Q: The target is an SH3b domain-containing protein from Streptomycetaceae.

Target sequence: MRSLIHKAATATAVAALSIGGVTAMSSPAAAAVGAGSCTRNMADYTAWTDTTVHLRSGPSTGYTSLGLLSTDTKVTVMCWRSTTWAYVKVRSGANVGKTGWVSTSYLAVQMNLS

Starting minibinder: DELEKMKEVFFLIIDAAKEPSEKKKKKLKKVLKELGYSDITDKAIDKAIDELSKLGKGKDDGLPLIVLRERVKKAKNEKDIRRIFKFKIKYNK

Structure prediction before any mutation:
């Protein structure tokens, strides 16, 4: 005798969406970050530090310091993350040639009327 | 009152760097004279505006100038201005 098997209840595969974006949903702090973390682009410009500041490996105070930039260190600003962090190349002082991140609050620009 | 005239110099230079006009340059020269900078030439003004206009070029046009302008607005003294701009203005002796 045939059992009353089943009317195929259409199996609804409850796919927990194993989204390829799971790693995008985990946001572990990345190691040193480069220009790809910039969200604002402008032509390169020259600035100077207005105080002693950290040159950081990424665009927040949580990133490792690559060194201290003394007051009046010349930098080339290459881009920004938001309005608060500048990706720079150091042009003077002990850290010349290094790239990294400086808070825009500590950067001055030149203006001469002479 | 002298601080406010100094801020107007920086506002006018920033605004002229964003959108040049002869009216802004004339007003800038007038404010500089009122502050005692009577020897500032039109050439010096044009050069300063041109150099500052290089900020904000590219995809995010004007953003550094906007940020600089807000910092000048909030300045409480000349020391605050000197944190924003490394500047030399030929002073009338």
């Amino acid at each position: 005798m045939r059992s009353l098997i089943h009317k195929a209840a259409t199996a609804t595969a409850v796919a927990a969406l194993s989204i390829g974006g799971v790693t995008a949903m985990s946001s572990p702090a990345a190691a040193a970050v480069g220009a790809g973390s910039c969200t604002r682009n402008m032509a390169d410009y020259t600035a100077w530090t207005d105080t002693t500041v950290h040159l950081r490996s990424g665009p927040s105070t949580g990133y490792t310091s690559l060194g201290l930039l003394s007051t009046d260190t010349k930098v080339t600003v290459m881009c920004w993350r938001s309005t608060t962090w500048a990706y720079v190349k150091v042009r003077s002082g002990a850290n010349v040639g290094k790239t990294g991140w400086v808070s825009t609050s500590y950067l001055a620009v030149q203006m001469n009327l002479s | 009152d002298e601080l406010e005239k100094m801020k107007e110099v920086f506002f006018l230079i920033i605004d002229a760097a964003k959108e040049p006009s002869e009216k802004k340059k004339k007003k800038l020269k007038k404010v500089l004279k009122e502050l005692g900078y009577s020897d500032i030439t039109d050439k010096a003004i044009d050069k300063a505006i041109d150099e500052l206009s290089k900020l904000g070029k590219g995809k995010d046009d004007g953003l550094p100038l906007i940020v600089l302008r807000e910092r000048v607005k909030k300045a409480k003294n000349e020391k605050d201005i000197r944190r924003i701009f490394k500047f030399k203005i030929k002073y009338n002796k």

A: The structures and binding effects described here may be plausible, but all are computed rather than measured.

Q: What does A16L, in the binder's first helix, do?

A: Computed binding stays about level, so the starting design remains the running best. Neither alanine nor leucine makes lasting contact with the target here, which suggests the added hydrophobic bulk has nothing to engage.

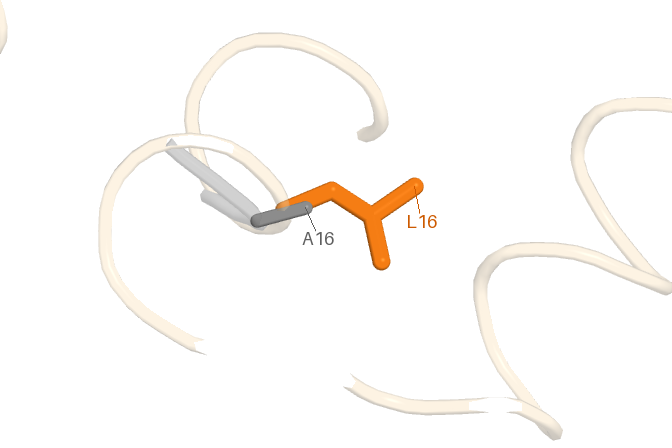
A16L, with the old side chain gray and the new one orange; target residues, blue in other close-ups, are too distant to appear. The close-ups each come from a single predicted structure, whose polar contacts are dashed; the text goes by what most predictions agree on, which may be fewer bonds.

Q: What about R71Y, in the fourth helix?

A: It is predicted to impair binding and is dropped. Arginine hydrogen-bonds to the backbone of target S105 and L107, whereas tyrosine only grazes target T104. A rigid ring probably cannot replace arginine's long reach and hydrogen-bond donors.

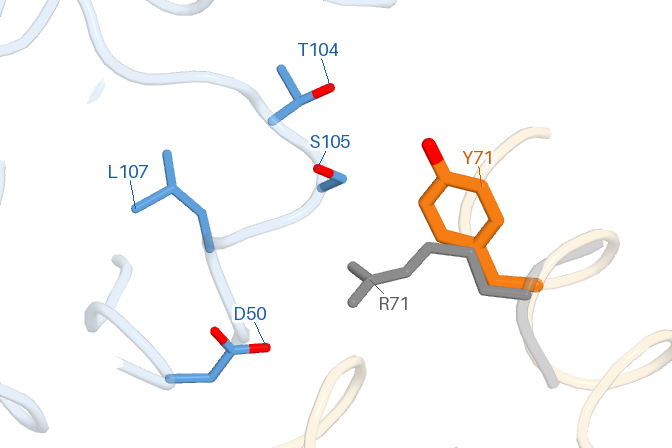
R71Y beside target D50, T104, S105 and L107.

Q: And the same swap in the fifth helix, R83Y?

A: This design comes out behind in the prediction. Both side chains rest against target D50, but tyrosine lacks the positive charge that likely suits that acidic neighbor. Binder K88 also loses its backbone hydrogen bond to target N112.

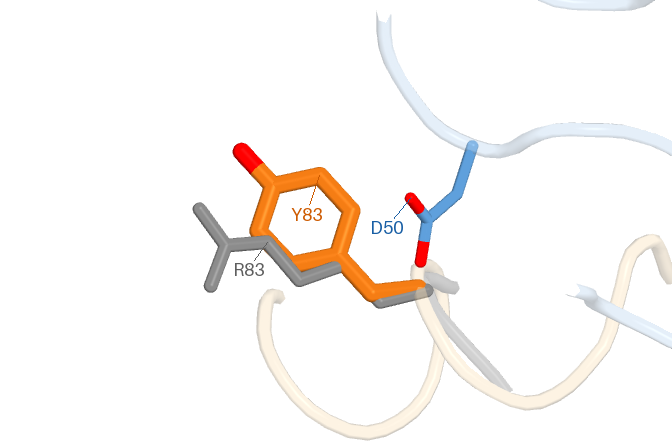
R83Y next to target D50.

Q: How does I84W, one position along, fare?

A: It is predicted to be harmless, with no gain, so isoleucine stays. Either residue bonds to target V109 backbone to backbone, which needs no particular side chain. Nearby bonds reshuffle: binder R71 trades target S105 and L107 for T104, while binder R83 leaves target D50 for the S105 backbone.

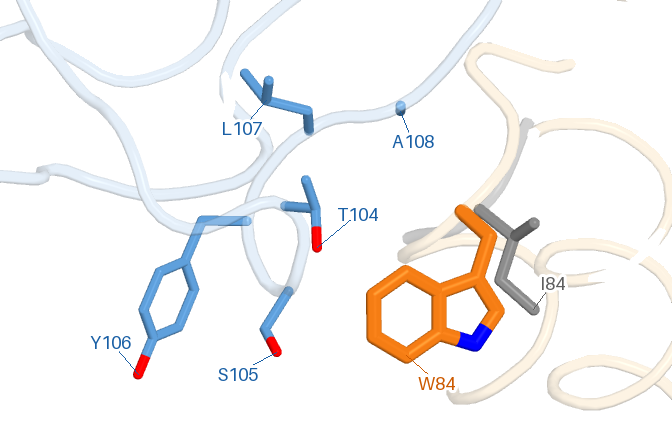
I84W with target residues T104 through A108.

Q: What happens with I45W, in the third helix?

A: The prediction is about even, and the change is not kept. Tryptophan, like isoleucine, only brushes target L113. Around that leucine, binder A44 gains contact while binder L32 and K90 lose theirs, so the shifts may roughly cancel.

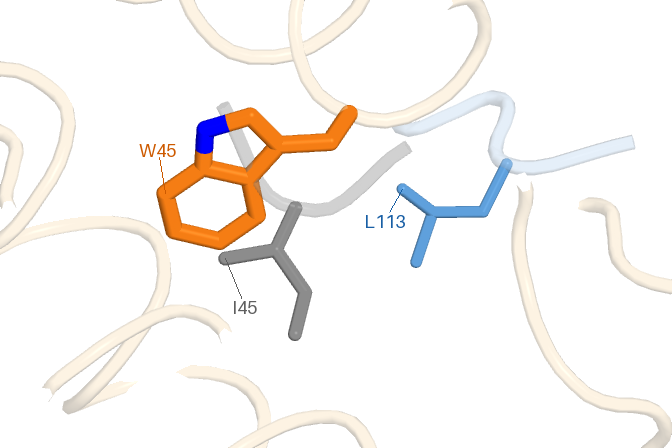
I45W near target L113.

Q: And L55I, in the loop after that helix?

A: Computed binding goes up, and this design becomes the running best. Both residues nestle against target Y45 and V109, so the contacts do not explain the gain. Isoleucine branches closer to the backbone and might fit this hydrophobic patch better or steady the loop.

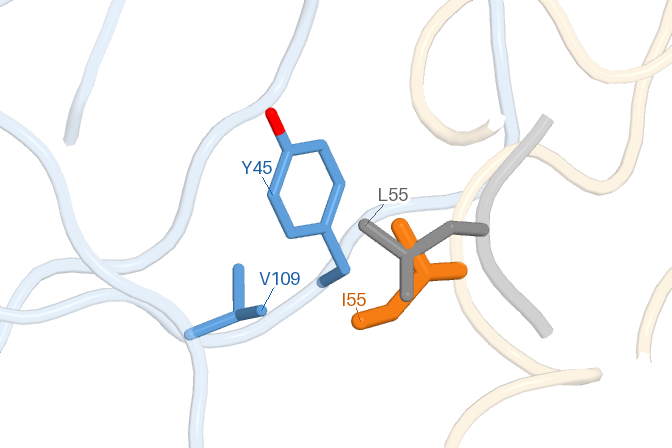
L55I against target Y45 and V109.

Q: With L55I carried forward, what does F87R do in the binder's strand?

A: Computed binding goes down sharply. Phenylalanine lies against target M111, whereas arginine merely skims Q110, M111 and N112. Binder K88 also loses its backbone pairing with target L113. A charged side chain seems a poor cover for the methionine, and may loosen the paired strands.

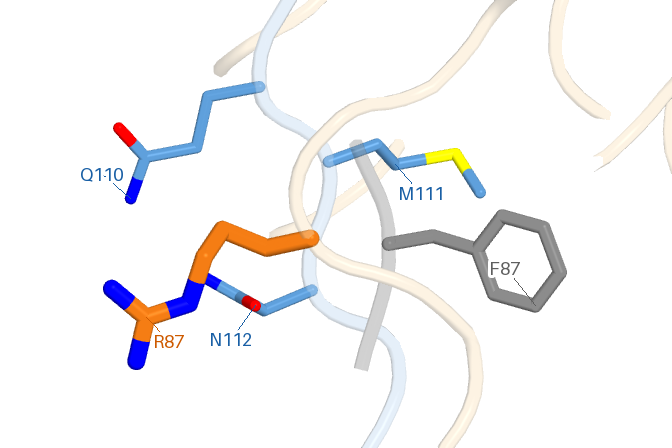
F87R alongside target Q110, M111 and N112.

Q: How does R83M compare with the running best?

A: It comes out far behind in the prediction. In the running best, binder R83 now forms a salt bridge with target D50 and a hydrogen bond to the backbone of target S105. Methionine still touches D50 but makes neither polar interaction, suggesting that filling the space is not enough.

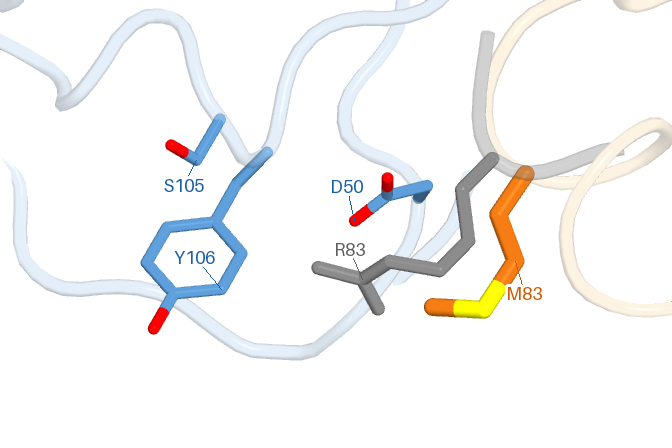
R83M with target D50, S105 and Y106.

Q: What about G56M, in the loop beside binder I55?

A: The change is predicted to be harmful. Glycine lightly touches target M42, while methionine finds no stable partner. Elsewhere, binder I13 loses target L113, though binder L63 gains target T83. The loop may depend on glycine's small size or backbone freedom.

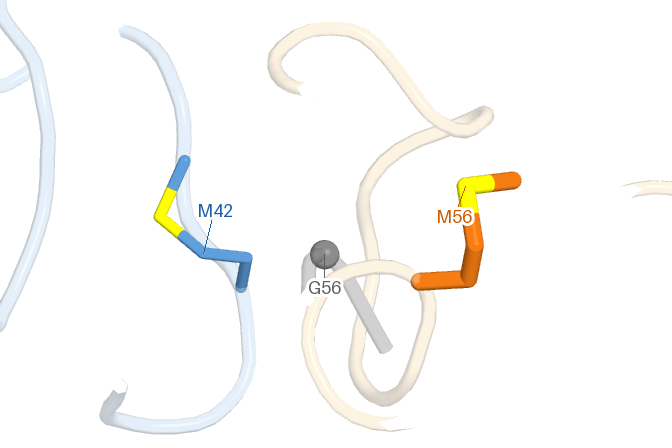
G56M near target M42.

Q: What does L63K, in the fourth helix, do?

A: It is predicted to impair binding severely. Leucine sits against target R40 and W80. Lysine gives up W80 for target T83 and brings its positive charge close to R40, so repulsion and lost hydrophobic contact are both likely costs. Binder L68 also parts from target V109.

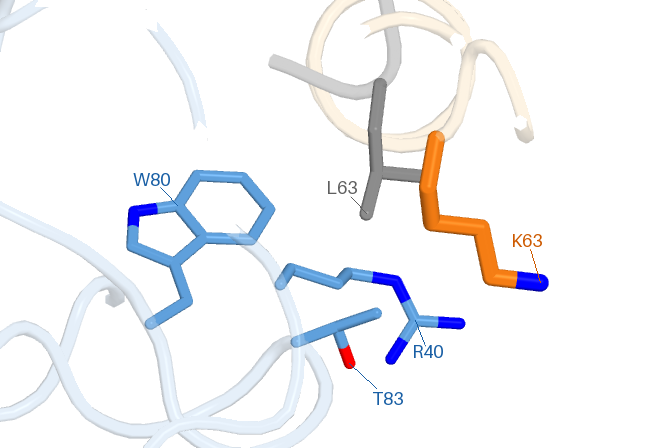
L63K among target R40, W80 and T83.

Q: And R83F?

A: Computed binding falls a long way. The ring keeps contact with target D50, but the salt bridge and the hydrogen bond to target S105 disappear. Binder R71 picks up a bridge to D50, and binder F87 reaches target L113, yet these apparently do not make up the loss.

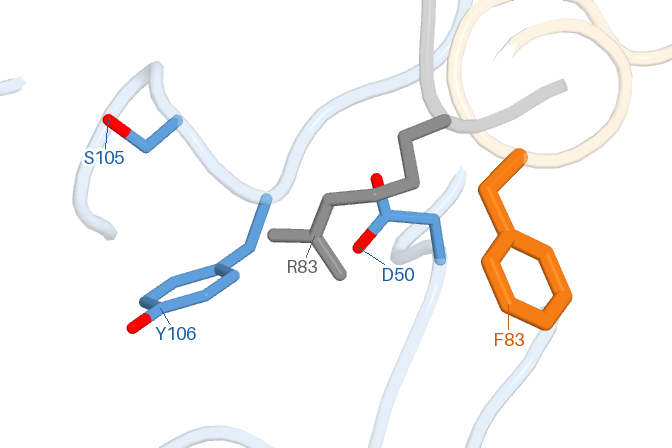
R83F beside target D50, S105 and Y106.

Q: How does F10W, in the first helix, turn out?

A: The prediction puts it far behind the running best. Tryptophan still meets target M111, as phenylalanine does, but binder I13 loses M111 and binder L32 loses target L113. The larger ring probably crowds a closely fitted hydrophobic cluster.

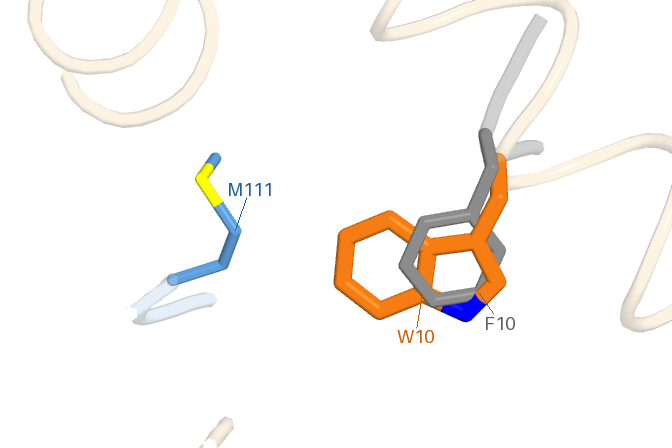
F10W against target M111.

Q: What about R83Q?

A: Computed binding goes down, though less than with methionine or phenylalanine. Glutamine stays against target D50 without the salt bridge or the bond to target S105. Its polarity may soften the loss, but a neutral amide does not seem to replace arginine.

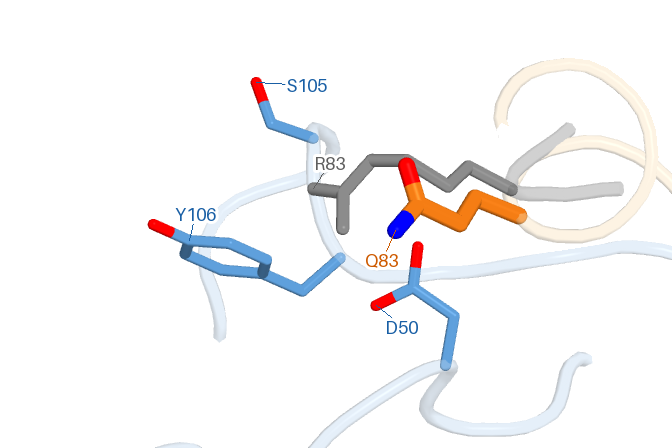
R83Q with target D50, S105 and Y106.

Q: What does K59E do, in the loop before the fourth helix?

A: It is predicted to improve binding greatly, and joins L55I in the running best. Lysine hardly reaches target N41, whereas glutamate settles against target R40, N41 and M42 and forms a salt bridge with R40. Reversing the charge plausibly turns repulsion into attraction.

Its surroundings adjust too. Binder D61 gains a salt bridge to target R40, and binder R71 gains one to target D50. Binder D60 gives up contacts with target R40 and N41, and binder L63 shifts from target W80 to T83, so the benefit may reflect this wider rearrangement.

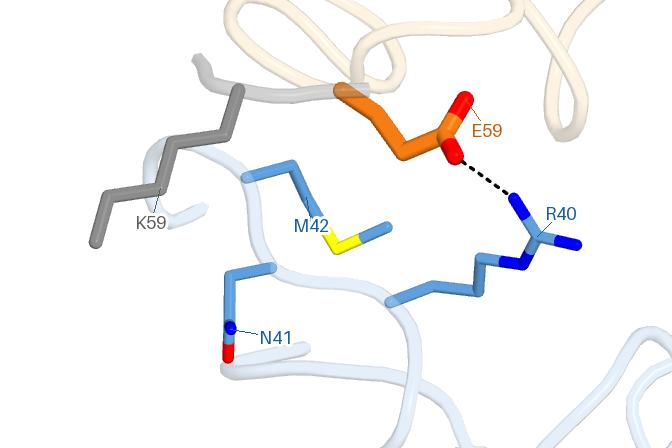
K59E beside target R40, N41 and M42.

Q: On that background, how does F85V in the strand fare?

A: It is predicted to be very harmful. Phenylalanine spans target V109 and M111, but valine reaches only M111. Farther along, binder K88 and K90 lose hydrogen bonds to target N112 and L113, respectively. Valine generally suits strands, yet appears too small for this surface.

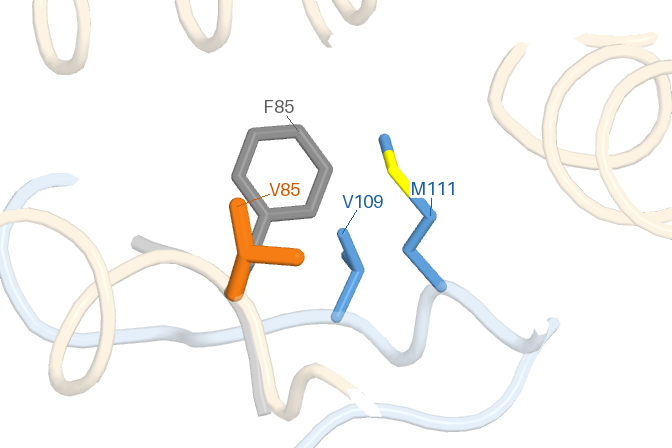
F85V with target V109 and M111.

Q: And K86W, its neighbor?

A: This design comes out far behind in the prediction. Tryptophan keeps the contact with target W48 and the backbone pairing with V109 and M111, but cannot form lysine's salt bridge with target D72. Binder E59 also loses its bridge to target R40. Losing these charge pairs probably outweighs anything the ring adds.

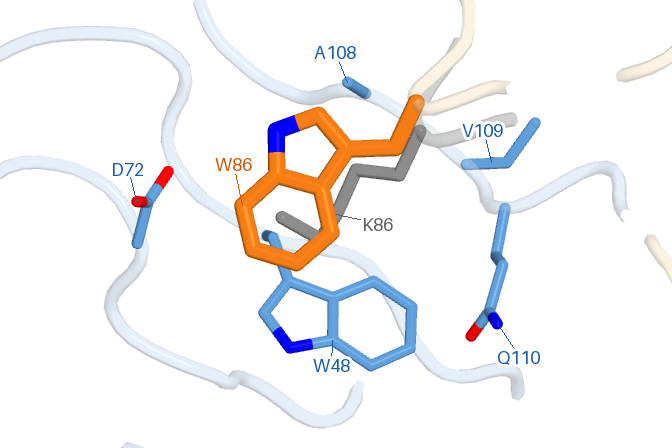
K86W with target W48, D72 and A108 through Q110.

Q: Which design is best overall?

A: The one carrying L55I/K59E. Its computed binding is far better than that of the starting design, and its interface is predicted with confidence.

Final sequence: DELEKMKEVFFLIIDAAKEPSEKKKKKLKKVLKELGYSDITDKAIDKAIDELSKIGKGEDDGLPLIVLRERVKKAKNEKDIRRIFKFKIKYNK

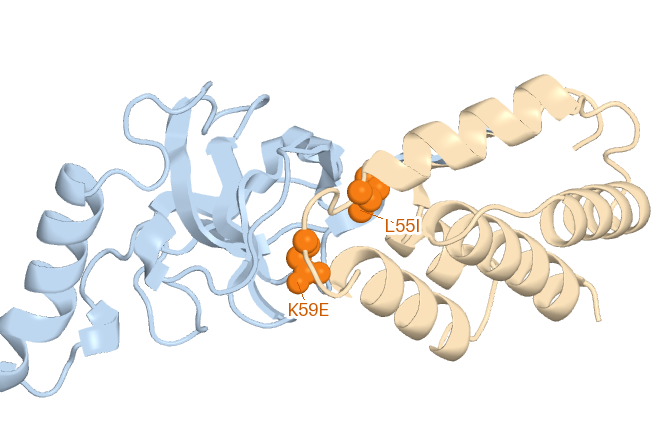
The final complex, with the target pale blue, the binder pale orange, and binder I55 and E59 as orange spheres.

Q: What does this target want from a binder?

A: The predictions favor backbone pairing between binder residues 84 to 90 and the target strand from V109 to L113, surrounded by well-fitted hydrophobic side chains. Binder F10, F85 and F87 cover target M111, and phenylalanine is preferred over the larger, smaller or charged replacement tried at each, respectively. Against target Y45 and V109, isoleucine is favored over leucine at binder position 55, with glycine retained at 56.

Around that core, they favor complementary charges and hydrogen bonds: glutamate at binder 59 facing target R40, lysine at 86 facing target D72, and arginines at 71 and 83 near target D50 and the backbone around S105. They argue against placing positive charge near target R40 or swapping those basic binder residues for neutral ones. Extra bulk at binder positions 16, 45 and 84 brings no predicted benefit.